The target is the universal stress protein UspA from Micrococcaceae, and the sequence shown may be just one domain of it.

Target sequence: MENTPSTKIIVGVDGSPQSIEALRYAAPLSKALGHELQAFASWLPRIALEDYTPDWAPEADARTALDAAITQAFGENVPENLTREVVMGPAAPTLIDASKDAAMLIMGTRGRGGFKGLLLGSVSSSLAAHAHCPVLIHHGEKTEK

Starting minibinder, 63 residues: GYEKIEQITDKLWVAFDFDSKTFPYVVQVPDPEYGPNGFYIVFMAKKLKDALRFAKIHKKLEQ

Co-folded model of the target and the binder:
């Protein structure tokens, strides 16, 4: 084995219903492909912008939010192959960088469809243009009849 | 535009995107809300084999 292929699938999680649905979808897919599943969130420091609050912990807040999203997705049945990653930086650049070590990125979409770049969110559009691995766009179901 | 390469099921196919240099191989699903020939893209890859592999696994997961 000269090159070890990437063994993880990264799901971008921002706590939206669409990202939680994408995370649910990714679990059986990751098992079918034999890959680890990484729930990925990003955060930005706020202290550099203005007055600060000493109790403020944006990284810890992002980790708590990611844990909450995982609980919403899986309840008690969290997949064995799930790992967590919380990275400082804007979502698109951090996911693009992480894609260098991933077999696939998965993103949920709020849009009316993922077939055109115009309907993707700004992060998904950046990934479609710049990611270093294949990209899956998970289109959430309409919940109304 | 797109050119269909391989029909996987009635509702799932792999196509080539002539406008994409990054991810020319796409997996598409019909979406009547975008007209009678409407579709959306669920997967984008640089290599055909990756798109085909995904499409076959997606088919299996839906069964």
């Amino acid at each position: 084995m000269e090159n070890t292929p990437s063994t993880k699938i990264i799901v971008g999680v921002d706590g939206s219903p669409q990202s939680i649905e994408a995370l649910r979808y990714a679990a059986p897919l990751s098992k079918a492909l034999g890959h680890e599943l990484q729930a990925f969130a990003s955060w930005l420091p706020r202290i550099a912008l203005e007055d600060y609050t000493p109790d403020w912990a944006p990284e810890a807040d992002a980790r708590t939010a990611l844990d909450a999203a995982i609980t919403q997705a899986f309840g008690e049945n969290v997949p064995e192959n799930l790992t967590r990653e919380v990275v400082m930086g804007p979502a698109a650049p951090t996911l693009i960088d992480a894609s260098k070590d991933a077999a696939m990125l998965i993103m949920g979409t709020r849009g009316r469809g993922g077939f055109k770049g115009l309907l993707l969110g700004s992060v998904s559009s950046s990934l479609a243009a710049h990611a270093h691995c294949p990209v899956l766009i998970h289109h959430g179901e309409k919940t109304e009849k | 535009g797109y050119e269909k390469i391989e029909q996987i099921t009635d509702k799932l196919w792999v196509a080539f995107d002539f406008d994409s240099k990054t991810f020319p191989y796409v997996v598409q699903v019909p979406d009547p809300e975008y007209g009678p020939n409407g579709f959306y893209i669920v997967f984008m890859a640089k290599k055909l084999k990756d798109a085909l592999r995904f499409a076959k696994i997606h088919k299996k997961l839906e069964q």

The site centers on a target strand running from Val135 to His138, flanked by loops and by helices that carry Tyr25, Leu29, Leu33, Ala128 and Ala129. All structures and binding effects here are model predictions, and experiments might show something different. Each mutant is compared with the parent sequence, meaning the best design so far, and every mutation is in the binder.

## Mutant 1

Q: Binder Phe39, on strand 4, only grazes target Phe115. What does Phe39 to Leu do?

A: It underperforms in silico and is dropped. The mutant cannot be placed reliably on the target, so its contacts are unknown, and the slight original contact does little to explain the loss.

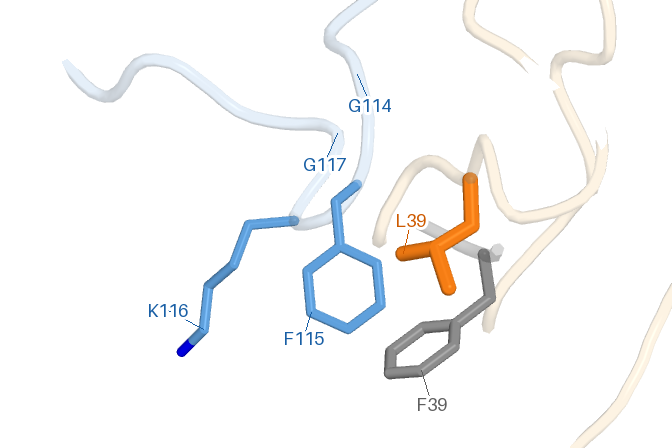
Phe39 to Leu, with the old side chain in gray, the new one in orange, and target Gly114, Phe115, Lys116 and Gly117 in blue. Throughout, dashed lines are the polar contacts of just the one model drawn; the description keeps to bonds found in a majority of the models.

## Mutant 2

Q: Phe39 to Val replaces the same ring near target Phe115 with a small, branched side chain common in strands. How does it fare?

A: The calculation disfavors it, again without a dependable pose, and Phe39 stays. Since both aliphatic replacements fall short, the ring may help support the binder's own structure.

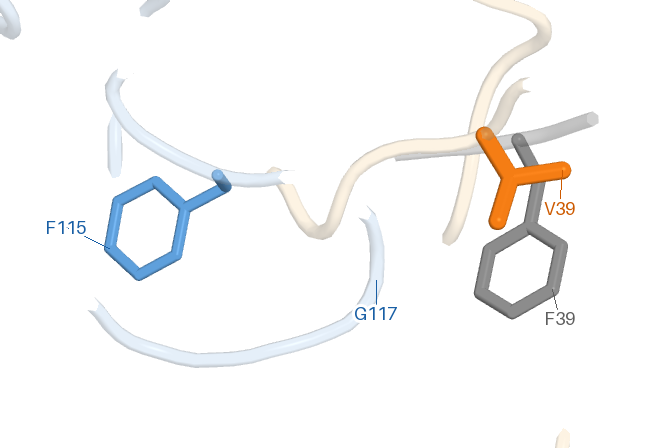
Phe39 to Val, with target Phe115 and Gly117.

## Mutant 3

Q: Binder loop residue Tyr34 lies against target Gly113 and Phe115 and hydrogen-bonds to the Gly113 backbone. What follows from Tyr34 to Trp?

A: The mutation is predicted to weaken binding and is set aside. No trustworthy complex emerges, perhaps because the larger ring is hard to fit against this target loop.

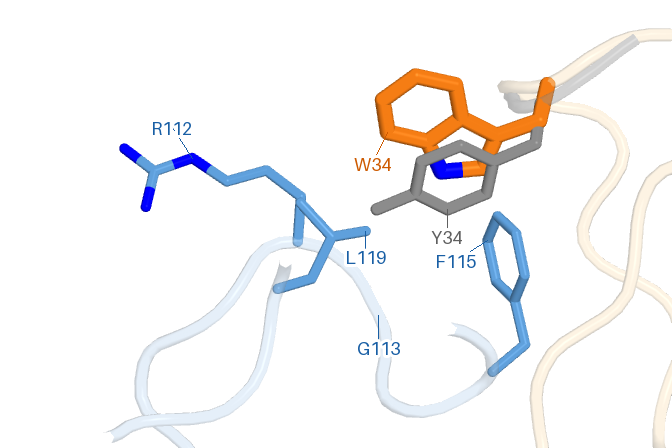
Tyr34 to Trp, overlaid on the parent's pose, with target Arg112, Gly113, Phe115 and Leu119.

## Mutant 4

Q: Binder loop residue Phe23 nestles among target Ala128, Ala131, Cys133 and Val135. Binder Met44, on strand 4, touches target Ala128, Val135 and Ile137 and pairs with the Val135 backbone. What happens with Phe23 to Trp plus Met44 to Ala?

A: The pair underperforms in silico, and the parent sequence stands. The mutant's placement is uncertain. Trp may crowd this nonpolar patch, or Ala may leave it underfilled, but the effects cannot be separated.

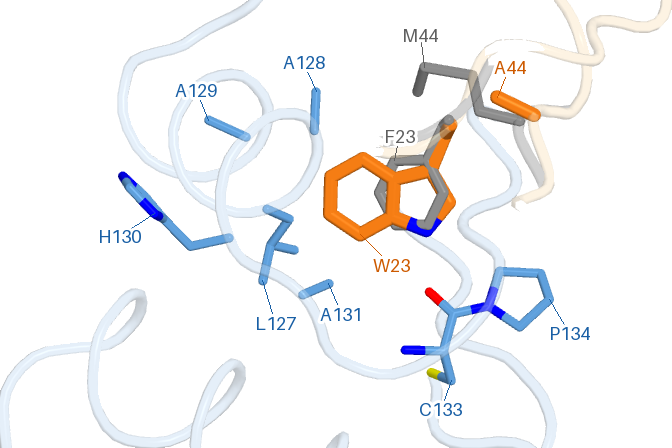
Phe23 to Trp and Met44 to Ala, overlaid on the parent's pose, with target residues including Ala128, Ala131 and Cys133.

## Mutant 5

Q: Ile57, on the binder's helix, rests against target Leu33. What is the effect of Ile57 to Val?

A: It is predicted to strengthen binding, and this mutant becomes the parent sequence. Val57 touches target Leu29 as well as Leu33. A shorter side chain that is still hydrophobic may let the helices settle closer together.

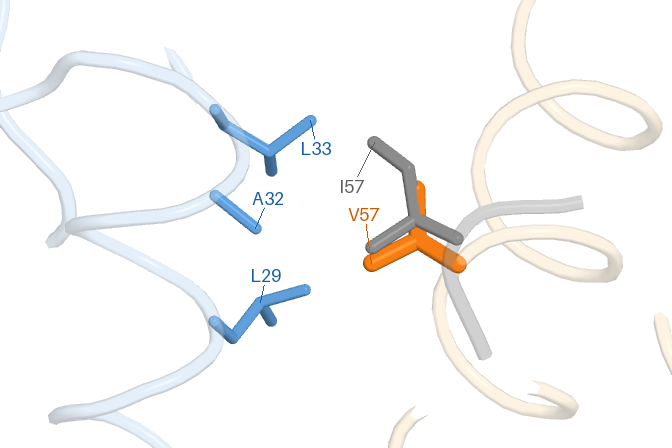
Ile57 to Val, with target Leu29, Ala32 and Leu33.

## Mutant 6

Q: Binder loop residue Glu33 has no lasting target contact in this parent, while binder Arg53, on the helix, leans on target Leu33. How do Glu33 to Gln and Arg53 to Glu fare together?

A: They are disfavored by the calculation, and neither is kept. Gln33 only brushes target Lys142, and Glu53 hardly reaches target Leu33, although binder Tyr34 and Phe39 gain contacts with target Gly114 and Gly117, respectively. Poorer packing by Glu53 or the loss of a negative charge near Lys142 could be responsible.

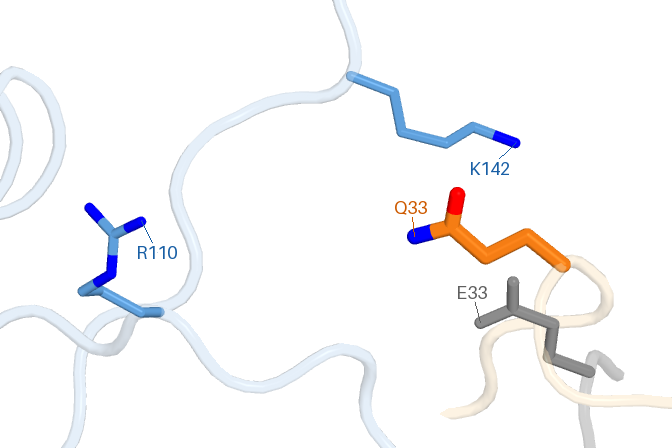
Glu33 to Gln, with target Arg110 and Lys142.

## Mutant 7

Q: Binder Ile41, on strand 4, hydrogen-bonds through its backbone to target His139, and binder Lys56, on the helix, makes no consistent target contact. What comes of Ile41 to Thr with Lys56 to Tyr?

A: This mutant underperforms by a wide margin in silico and is discarded. Without a reliable pose, the contacts cannot show which mutation does the harm.

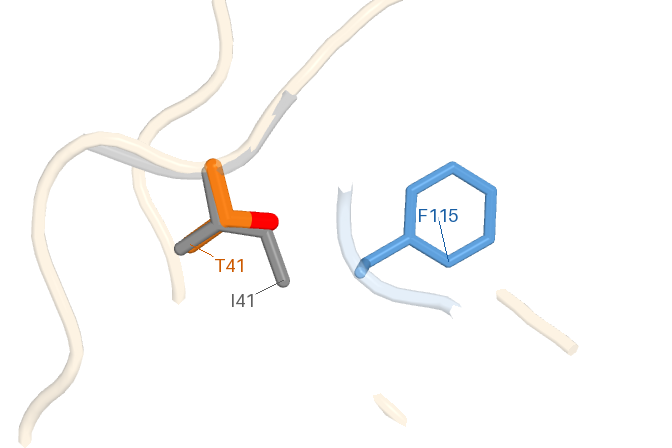
Ile41 to Thr, with target Phe115.

## Mutant 8

Q: Binder Val42, on strand 4, pairs backbone to backbone with target Ile137. What does Val42 to Met change?

A: It is predicted to strengthen binding greatly and joins the parent sequence. Met42 keeps the backbone hydrogen bond and adds packing against target Leu136. Its longer, flexible side chain probably reaches nonpolar surface that Val cannot, reinforcing the paired strands.

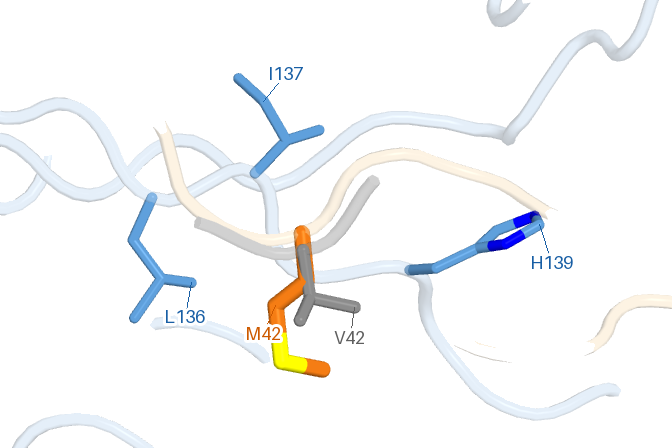
Val42 to Met, with target Leu136, Ile137 and His139.

## Mutant 9

Q: Binder Ile41 now skims target Leu118 and Ile137. What does Ile41 to Thr do alone?

A: The calculation finds little difference, so Ile41 remains. Thr41 hydrogen-bonds to the backbone of target Gly117, perhaps offsetting the lost nonpolar contact. This casts suspicion on Lys56 to Tyr in mutant 7, though the parent sequence has since changed.

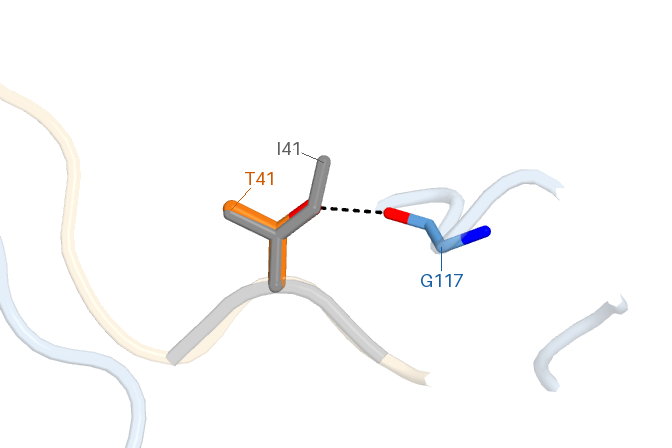
Ile41 to Thr, with target Gly117.

## Mutant 10

Q: Neither Pro30, on binder strand 3, nor Glu62, on the binder's helix, holds a contact with the target. What results from Pro30 to Ala plus Glu62 to Gln?

A: The mutant outperforms the parent sequence in silico, and both mutations are carried forward. Neither new residue engages the target, but binder Met42 now also reaches target Tyr25. The benefit seems indirect, possibly from a more regular strand or the altered charge, and cannot be assigned to either mutation.

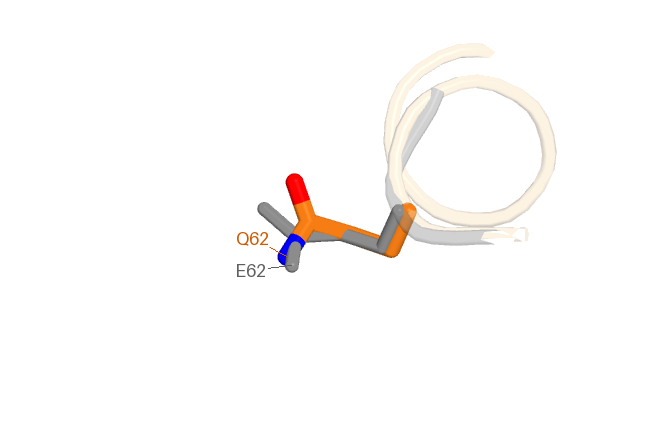
Glu62 to Gln, with no target residue near enough to be drawn.

## Mutant 11

Q: His58, on the binder's helix, lies against target Tyr25 and hydrogen-bonds to it. How does His58 to Leu compare?

A: It is strongly disfavored by the calculation, and His58 stays. Leu58 makes only glancing contact with Tyr25, and binder Leu61 loses its packing against target Pro28. Leu has no polar side-chain group, which suggests that the hydrogen bond helps hold this end of the helix in place.

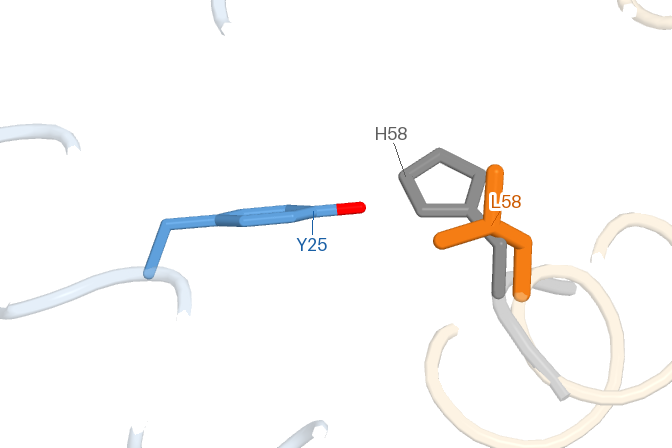
His58 to Leu, with target Tyr25.

## Mutant 12

Q: In the current parent, binder Glu33 packs against target Lys142 and forms a salt bridge with it, while binder loop residue Lys47 has no regular target partner. What about Glu33 to Asp with Lys47 to Arg?

A: Predicted binding is essentially unchanged, and the parent sequence is retained. Asp33 keeps the salt bridge without the packing, and Arg47 finds no partner either. Charge may matter more than length at binder position 33.

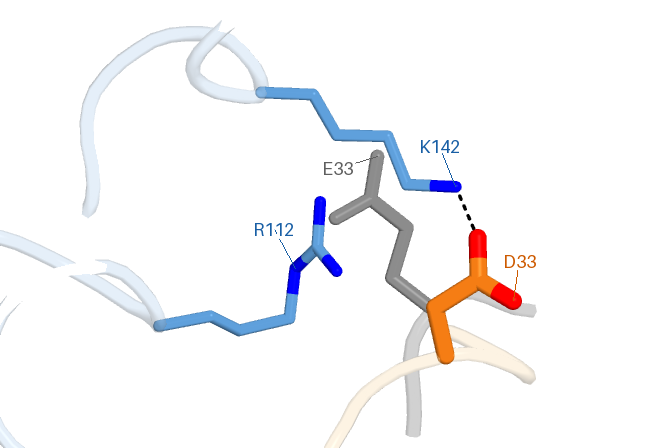
Glu33 to Asp, with target Arg112 and Lys142.

## Mutant 13

Q: Binder Tyr34 now rests on target Arg112 and hydrogen-bonds to target His139. What is the effect of Tyr34 to Gln?

A: The mutant roughly matches its parent in silico and is not adopted. Gln34 gives up those contacts and merely brushes target Lys116. The Tyr contacts thus seem dispensable here, and the earlier trouble with Trp may reflect its bulk.

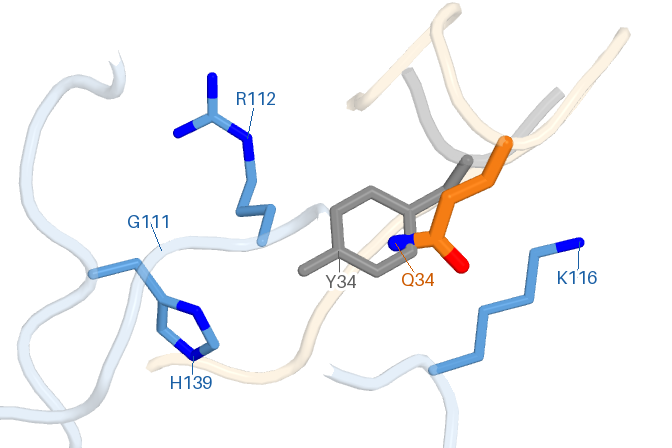
Tyr34 to Gln, with target Gly111, Arg112, Lys116 and His139.

## Mutant 14

Q: Binder Ala45, on strand 4, sits against target Pro134. What does Ala45 to Ser do?

A: It is about neutral in the calculation, so Ala45 stays. Ser45 still touches Pro134, although binder Met44 loses contact with target Ile137. Either small side chain appears to fit.

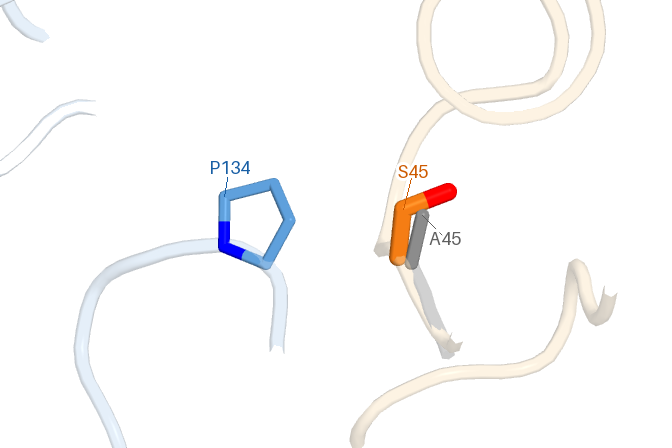
Ala45 to Ser, with target Pro134.

## Mutant 15

Q: Binder Phe43, on strand 4, covers target Met104, Pro134 and Leu136, and Asp50 on the binder's helix just reaches Pro134. How does Phe43 to Leu fare alongside Asp50 to Gly?

A: The pair is predicted to weaken binding sharply and is rejected. Leu43 retains Met104 and Leu136, but neither new residue holds on to Pro134. Binder Thr22, Phe23 and Met42 also lose packing against target Ala129, Val135 and Tyr25, respectively. Leu may underfill the patch, or Gly may loosen the helix, and neither is tested alone.

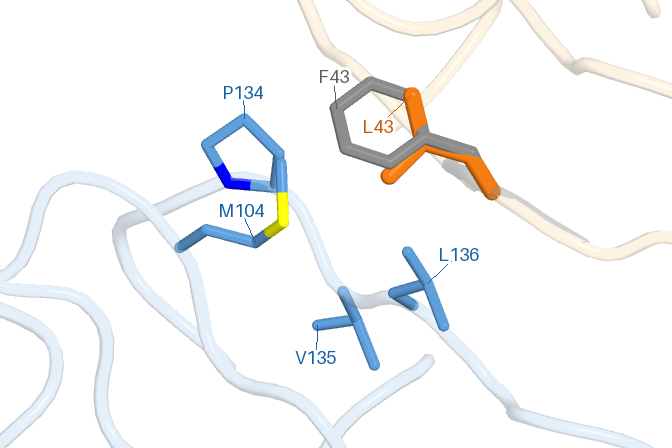
Phe43 to Leu, with target Met104, Pro134, Val135 and Leu136.

## Mutant 16

Q: Binder loop residue Thr22 touches target Ala129 and hydrogen-bonds to its backbone. What follows from Thr22 to Val?

A: The calculation puts the two about level, and Thr22 is kept. The similarly shaped Val preserves the packing without the hydrogen bond, suggesting that this bond adds little overall.

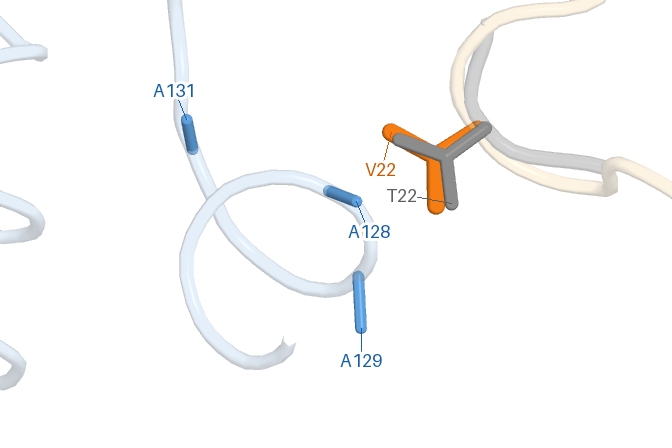
Thr22 to Val, with target Ala128, Ala129 and Ala131.

## Mutant 17

Q: Binder Arg53 contacts target Leu33, and binder His58 both packs against and hydrogen-bonds to target Tyr25. What happens with Arg53 to Leu plus His58 to Gln?

A: The mutant performs much like the parent sequence in silico and does not replace it. Leu53 keeps the Leu33 contact, and Gln58 keeps the hydrogen bond, though not the packing. Taken with mutants 6 and 11, this suggests that nonpolar contact matters at binder position 53 and hydrogen bonding at 58, although the paired mutations could offset each other.

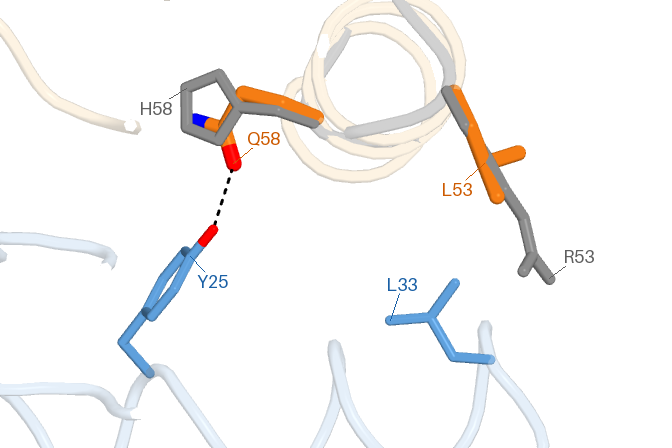
His58 to Gln and Arg53 to Leu, with target Tyr25 and Leu33.

## Mutant 18

Q: Binder Lys47 has no persistent contact with the target. What does Lys47 to Ala do?

A: Predicted binding hardly moves, and the parent sequence stands. Ala47 likewise makes no lasting contact, so this loop position seems tolerant of both size and charge.

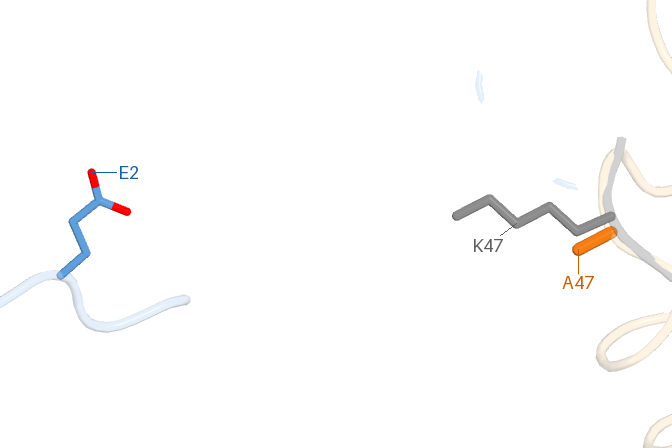
Lys47 to Ala, with target Glu2.

## What the predictions favor

The best design overall is mutant 10, which carries Pro30 to Ala, Val42 to Met, Ile57 to Val and Glu62 to Gln. It far outperforms the starting design in silico, and its interface is predicted with confidence.

Final sequence: GYEKIEQITDKLWVAFDFDSKTFPYVVQVADPEYGPNGFYIMFMAKKLKDALRFAKVHKKLQQ

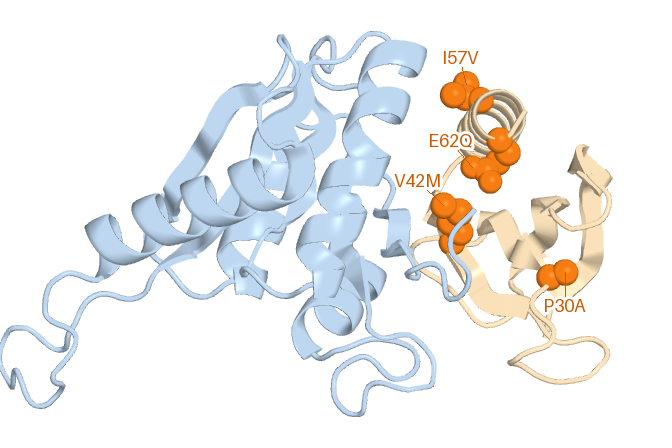
The whole final complex, with the target in pale blue, the binder in pale orange and side chains that differ from the start as orange spheres.

The predictions favor a binder strand that pairs with the backbone of target Val135 and Ile137 and covers the surrounding surface with large hydrophobic side chains. Binder Met42 reaches target Leu136 and Tyr25, binder Phe43 spans target Met104, Pro134 and Leu136, and binder Met44 and Phe23 share the patch around target Ala128 and Val135. A small residue fits binder position 45.

Along the binder's helix, they favor Val over Ile at 57, a hydrogen-bonding partner for target Tyr25 at 58, and apparently enough nonpolar length at 53 to meet target Leu33. Binder Phe54 and Leu61 also lie against target Leu29 but are never varied. At the binder's edges, Phe is preferred at 39, either acidic residue at 33 can pair with target Lys142, and positions 22, 41 and 47 allow some variation.

The predictions argue against Leu or Val at binder position 39, Trp at 34 and Leu at 58. They also disfavor Trp23 with Ala44, Gln33 with Glu53, Thr41 with Tyr56, and Leu43 with Gly50, though that evidence applies to each pair as a whole.